# Reading a minibinder interface on a cyclophilin-like domain

The surface covered here is a patch of β-strands and loops beside a stretch of helix, mixing nonpolar side chains with lysines and arginines. It belongs to a cyclophilin TM1367-like domain-containing protein from *Candidatus* Prometheoarchaeum syntrophicum. The binder, a 79-residue miniprotein, met it mainly with its own strands.

Target sequence: MSQTSFEISFSFIGTGKTVKGEIQRNNCPQTFEAIRDKIREKGFYTVRSRGNIGSTRTYWMILIGLRKGGEKDEYKKYKTGDIVYCPRQDALFLIIDNPKIQYPAYFIGKVTEGLELLSSLQNGVMCKIELKDIT

Starting binder: QELTAATEEEYAALLRQRFGVRIYDVDRAGDEAQFLIRFPRERDARRLVRRARREFGRDNVSLFPYRGRFYVVVFLRLA

The two are predicted to dock like this:
């Protein structure tokens, strides 16, 4: 029986802010495995992050650099708290509200804690990504 | 501060020679490389952070603890 989800944390270095989420296998199994495996190499993975352009924060990008292609079902009706992967930008998007995402993206999970912290982050902040509560 | 983009290997040599550090890991994401340097003591990591930020910019260098060690991460744009 394969793992169907894992808990992930995004710790924004130097800010004391941590956002937690759940990454799910169902829709994007190759992306799911790529994320899990990349973090498992050292127990963490560090990346840059930034928000959308504009005066209102609608998403936060984690520049994860997976180098994966698209999956089966493109996702277009983004909901608050969704985590989606965009292959063209090679980034995870943590959805806040009514985003304008330029390229196709694929649903991979949901933010479970700390979504409200994203609005106060500064562009370019580094993010440490870890697996939470892994077997 | 004026920084000319360089190759991954040129940056590695710079870090080793200028800062006297051993590189723990290197990873590439798009047009950047991230260099990870590990220290047993926080004060040595903090000293590197101060020096590296002066040369590479504040936003490109960070410090975090992990499992009893102190990690400095440096992001540098590749040529």
């Amino acid at each position: 029986m394969s793992q169907t989800s894992f808990e992930i944390s995004f710790s924004f270095i130097g800010t004391g802010k941590t956002v937690k989420g759940e990454i799910q296998r169902n829709n994007c199994p190759q992306t799911f495995e790529a994320i899990r495996d990349k973090i498992r190499e050292k127990g963490f993975y560090t990346v840059r992050s930034r928000g959308n352009i504009g005066s209102t924060r609608t998403y936060w990008m984690i520049l994860i650099g997976l180098r994966k292609g698209g999956e089966k079902d493109e996702y277009k009706k983004y909901k608050t708290g969704d985590i989606v992967y965009c292959p063209r930008q090679d980034a995870l998007f943590l959805i806040i509200d009514n985003p304008k995402i330029q390229y196709p993206a694929y649903f991979i999970g949901k933010v479970t804690e700390g979504l409200e912290l994203l609005s106060s982050l500064q562009n370019g902040v580094m993010c440490k990504i870890e697996l939470k509560d892994i077997t | 501060q004026e920084l000319t983009a360089a190759t991954e290997e040129e940056y590695a040599a710079l870090l080793r020679q200028r800062f006297g550090v051993r590189i723990y890991d290197v990873d590439r994401a798009g047009d950047e490389a991230q260099f990870l340097i590990r220290f047993p003591r926080e004060r040595d990591a903090r000293r590197l952070v101060r020096r590296a930020r002066r040369e590479f910019g504040r936003d490109n260098v960070s410090l975090f603890p992990y499992r009893g060690r102190f990690y400095v991460v440096v992001f540098l744009r590749l040529a």

All structures and binding effects were computed, not measured. Each variant carried one substitution in the binder and was compared with the template, the best design up to that point.

## 1. Y24V

Binder Y24, on the first strand, only grazed target K42. With valine there, predicted affinity fell sharply, and the complex could not be modelled reliably. So faint a contact does not explain the loss, but the large ring may have supported the binder's own structure.

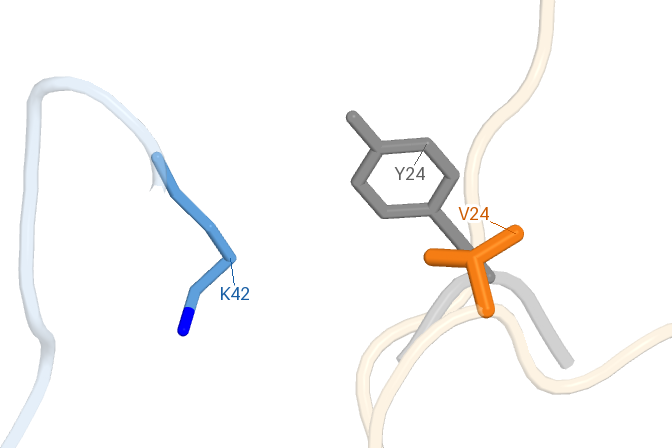
Y24V near target K42, with the old side chain gray, the new one orange and target residues blue. In every panel, a dashed line is a polar contact in that particular model; the text goes by what most predictions agree on, which may be fewer bonds.

## 2. P65Q

P65, on the binder's third strand, lay at the fringe of target K128. Glutamine left predicted affinity essentially unchanged. Its backbone hydrogen-bonded to K128, but this brought no evident net gain, and proline stayed.

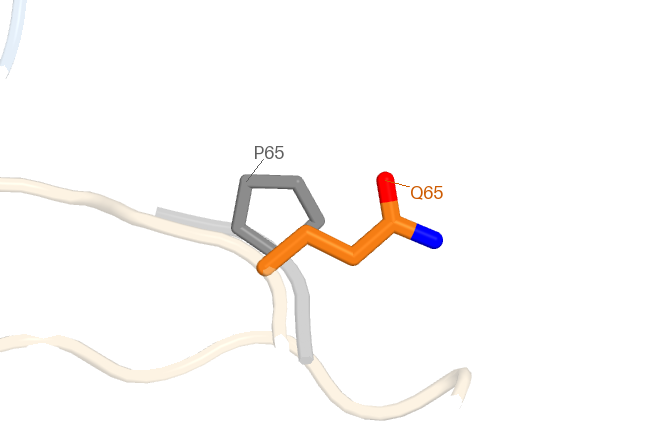
Close-up of P65Q, with no target residue near enough to be drawn.

## 3. F64I

F64, also on the third strand, nestled against target I13, F44, T46 and K128. The isoleucine variant was predicted to bind more weakly. It still reached I13 and F44 but not T46 or K128, and binder Q34 lost a hydrogen bond to T46. A smaller, branched side chain probably could not span the patch as the ring had.

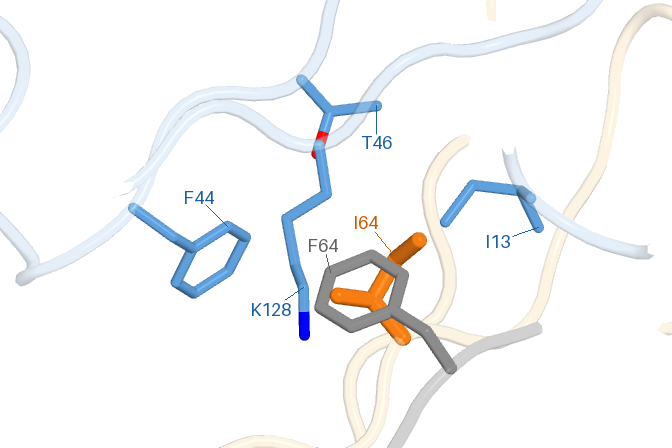
F64I among target I13, F44, T46 and K128.

## 4. N60L

The binder's loop residue N60 hydrogen-bonded to target R48. Leucine was predicted to weaken binding greatly, and no dependable placement emerged. Although similar to asparagine in size, its side chain cannot accept a hydrogen bond from arginine, a likely cause.

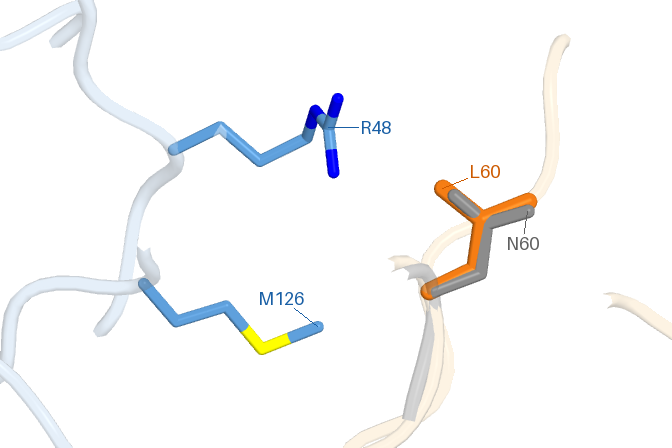
N60L beside target R48 and M126.

## 5. N60F

Phenylalanine next replaced the same amide partner of target R48. Predicted affinity decreased steeply, leaving the binding mode uncertain. Aromatic rings can stack against arginine, but that possibility apparently did not make up for the polar contact.

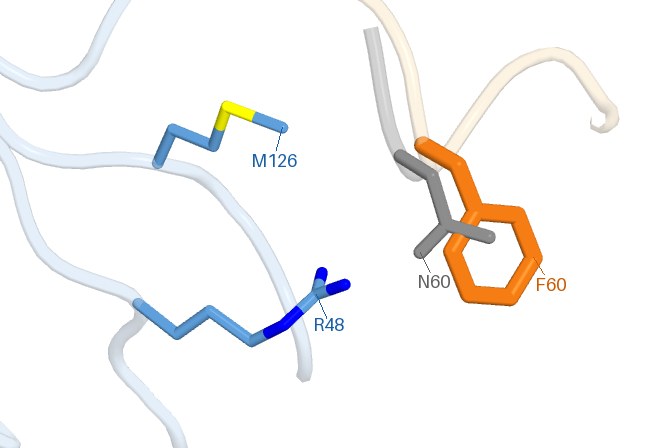
N60F laid onto the earlier design's pose, with target R48 and M126.

## 6. Y24H

Histidine replaced binder Y24, the tyrosine that brushed target K42. The substitution was computed to be strongly unfavorable, with no trustworthy complex. As with valine, the contacts offer little explanation, though both replacements were smaller than tyrosine.

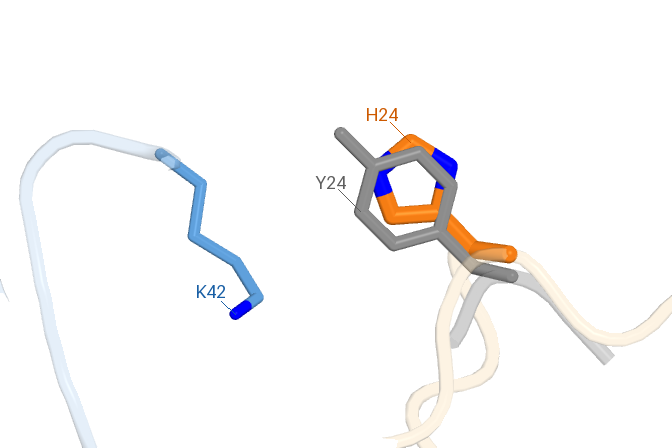
Y24H next to target K42.

## 7. V61A

V61, on the binder's third strand, had only marginal contact with target M126. Predicted affinity fell with alanine. The marginal contact persisted, but neighboring binder S62 no longer rested against M126. Valine favors strands more than alanine does and may have held this segment in position.

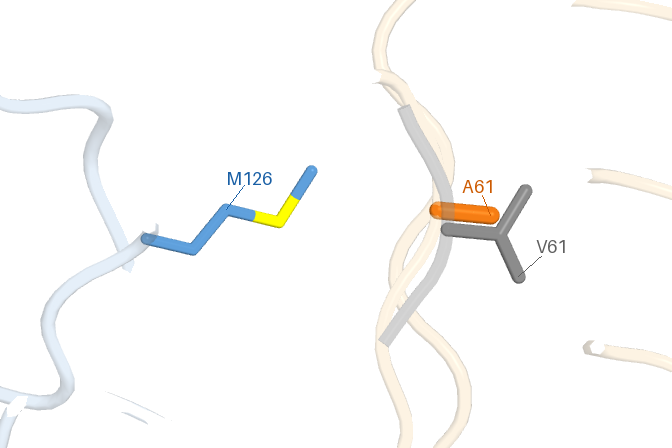
V61A near target M126.

## 8. E32H

E32, on the binder's second strand, lay against target R48 and formed a salt bridge with it. The histidine variant was predicted to bind far more weakly and could not be placed with confidence. Histidine is mostly neutral, so the lost charge pairing was a plausible cause.

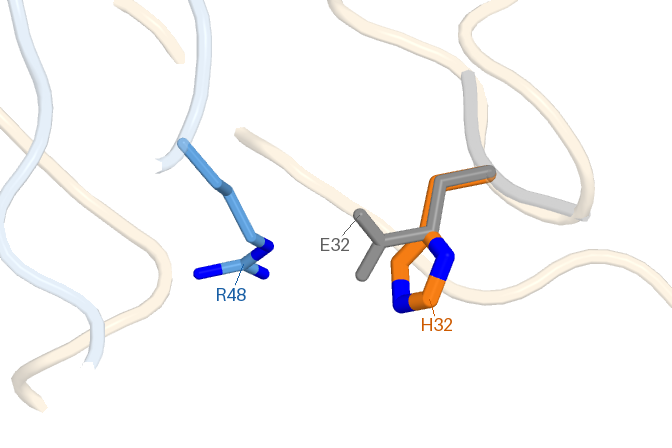
E32H laid onto the earlier design's pose, with target R48.

## 9. E32G

Glycine removed the side chain through which binder E32 paired with target R48. Predicted affinity dropped heavily, and the modelled arrangement was unreliable. Glycine may also have loosened the strand, but what both E32 variants lacked was the negative charge.

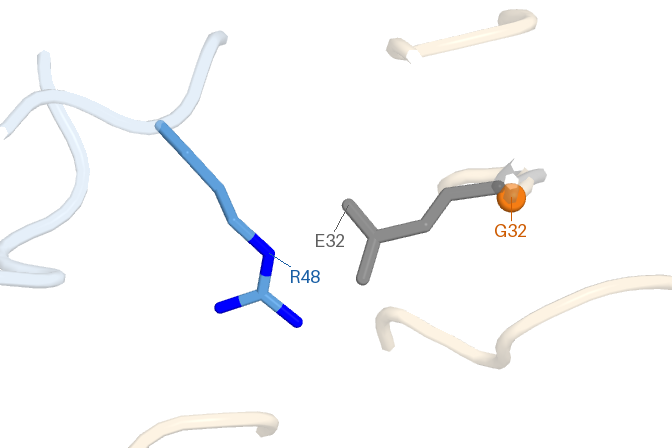
E32G laid onto the earlier design's pose, with target R48.

## 10. F64V

Valine took the place of binder F64, whose ring met target I13, F44, T46 and K128. This was predicted to weaken binding severely, and no credible complex resulted. The decline from phenylalanine through isoleucine to valine suggested that this patch needed a broad nonpolar surface.

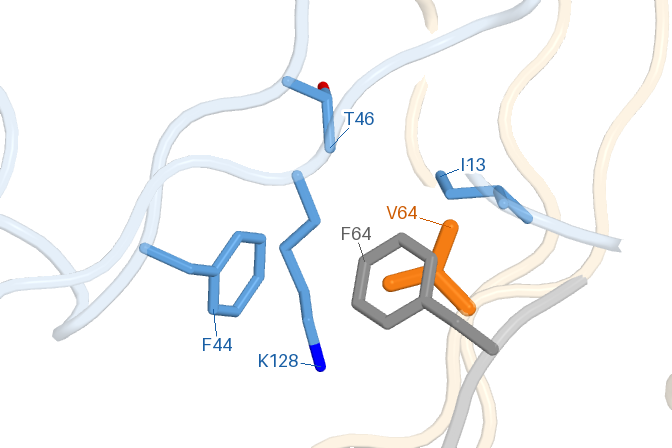
F64V laid onto the earlier design's pose, with target I13, F44, T46 and K128.

## 11. D27W

D27, on the binder's first strand, formed a salt bridge with K38 on the target's helix and leaned against target Y45. Tryptophan was computed to be highly unfavorable, leaving the binder's position in doubt. It removed the charge and added much bulk, and either could have been responsible.

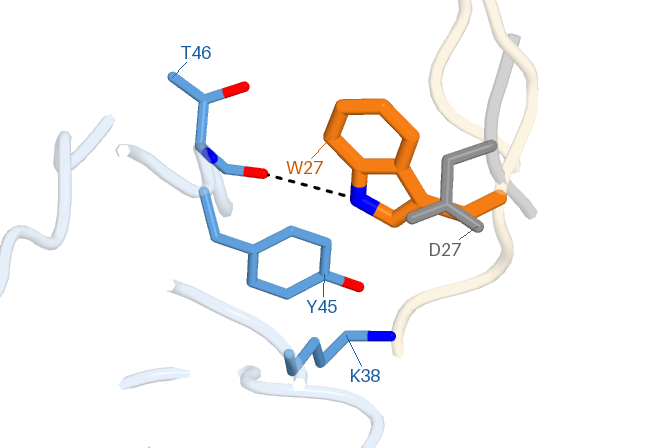
D27W with target K38, Y45 and T46.

## 12. D25E

Binder D25, on the same strand, sat against target K42 in a salt bridge. With glutamate, predicted affinity decreased markedly, and no reliable binding mode was found. Since the charge was preserved, the extra methylene probably spoiled the geometry.

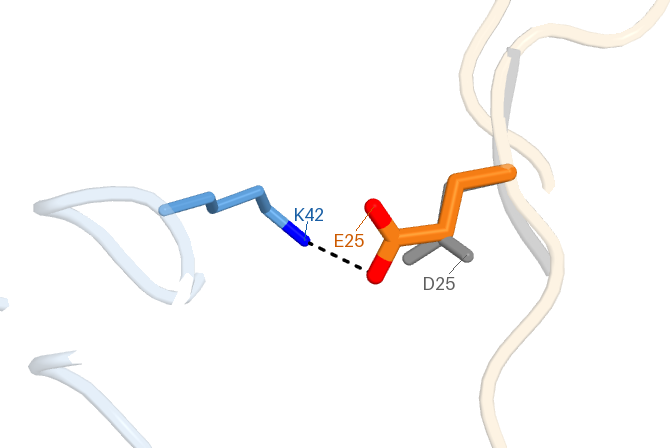
D25E beside target K42.

## 13. L63F

L63, on the binder's third strand, made only glancing contact with target I13. The phenylalanine variant was predicted to bind much more weakly, with an uncertain placement. The contacts do not account for this. Strand side chains alternate faces, so the ring may have pointed away from F64 and crowded the binder's interior.

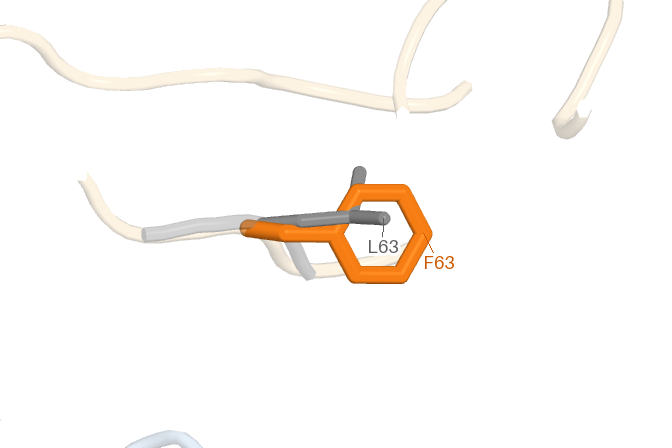
L63F laid onto the earlier design's pose, with no target residue close enough to be drawn.

## 14. L36I

L36, on the binder's second strand, rested against target K42 and F44. Predicted affinity fell a long way with isoleucine, and the complex was poorly defined. The two residues are isomers, so shape probably mattered: isoleucine branches closer to the backbone.

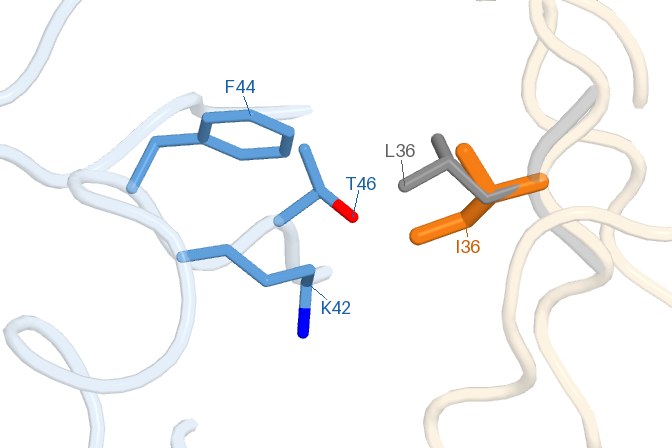
L36I laid onto the earlier design's pose, with target K42, F44 and T46.

## 15. N60Y

Tyrosine replaced binder N60 and its hydrogen-bonding amide beside target R48. The substitution was predicted to weaken binding drastically, with no convincing placement. A hydroxyl can hydrogen-bond, but this one lies much farther from the backbone. Together with leucine and phenylalanine, the result pointed to a need for a compact polar group.

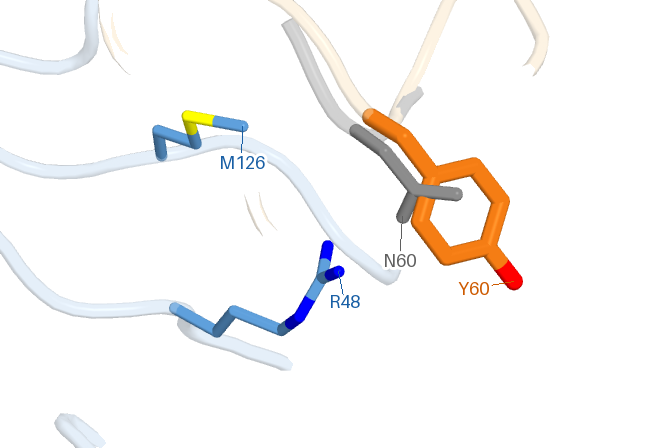
N60Y laid onto the earlier design's pose, with target R48 and M126.

## 16. Q34M

Q34, on the binder's second strand, hydrogen-bonded to both the backbone and side chain of target T46. With methionine, predicted affinity rose, and this variant became the template. M34 only skimmed target Y45 and T46, while binder Y24 settled against target K42. Burying an amide costs its hydrogen bonds to water, so a flexible nonpolar chain may have been cheaper here and let the surfaces readjust.

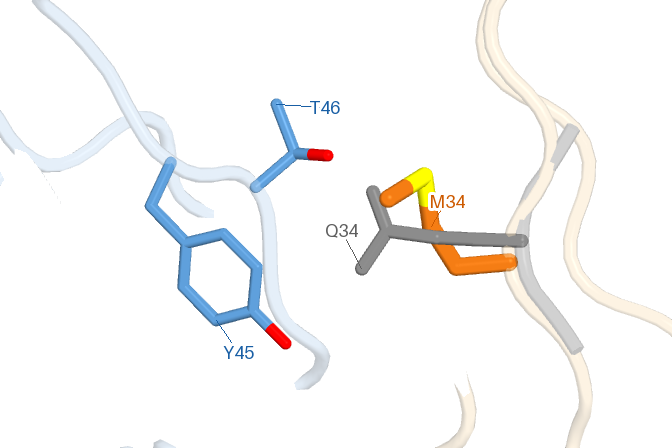
Q34M near target Y45 and T46.

## 17. S62G

In the Q34M template, S62 on the binder's third strand only brushed target I13 and M126. The glycine variant was predicted to bind more tightly and became the template, carrying both substitutions. G62 kept the same faint contacts, while the backbone of binder P65 gained a hydrogen bond to target K128. Removing the side chain may have let the strand seat better, though a similar bond had brought no gain in P65Q.

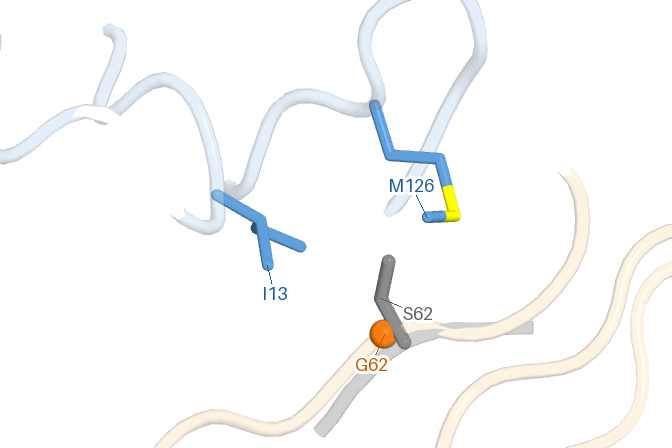
S62G near target I13 and M126.

## 18. Y66F

Y66, on the binder's third strand, lay against target G43, F44 and E130 and hydrogen-bonded to the G43 backbone. Phenylalanine left predicted affinity about level, so tyrosine was retained. F66 kept the ring contacts without the hydrogen bond, and binder L36 regained contact with target K42. The hydroxyl apparently added little overall.

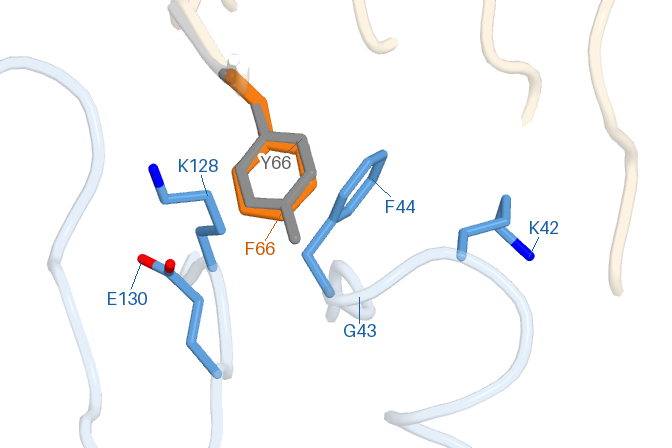
Y66F with target K42, G43, F44, K128 and E130.

## What this target wants

The best design combined Q34M and S62G. Its modelled interface was confident, and it was predicted to bind far more tightly than the starting binder.

Final binder: QELTAATEEEYAALLRQRFGVRIYDVDRAGDEAMFLIRFPRERDARRLVRRARREFGRDNVGLFPYRGRFYVVVFLRLA

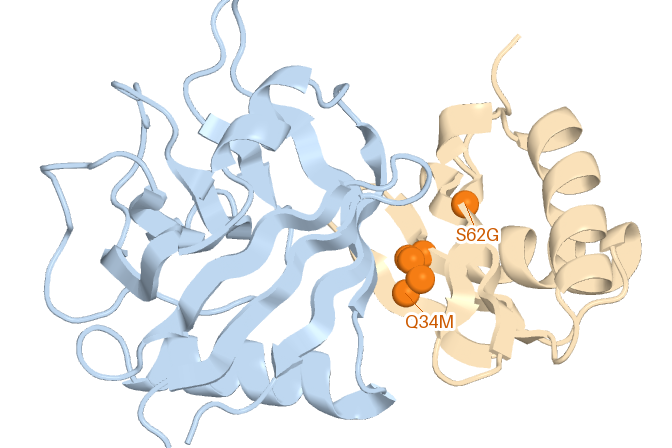
The whole final complex, with the target pale blue, the binder pale orange and side chains that differ from the start as orange spheres.

The predictions favored a nonpolar center flanked by precisely placed polar partners. At the center, binder F64 supplied a broad ring over target I13, F44, T46 and K128. L36 and either aromatic ring tested at position 66 covered target F44. Binder Y71 also met F44, and F75 met target V47, R48 and M126, though neither binder position was varied.

On the flanks, the predictions favored binder aspartates at 25 and 27 facing target K42 and K38, with glutamate at 32 and asparagine at 60 facing target R48. Flexible methionine suited binder position 34, and glycine suited 62.

The changes to avoid, by these predictions, were removing acidic charges, lengthening D25, shrinking F64, branching L36 nearer the backbone and putting bulky hydrophobic residues at 60. Y24, V61 and L63 were also best kept, despite their slight contact with the target at the start.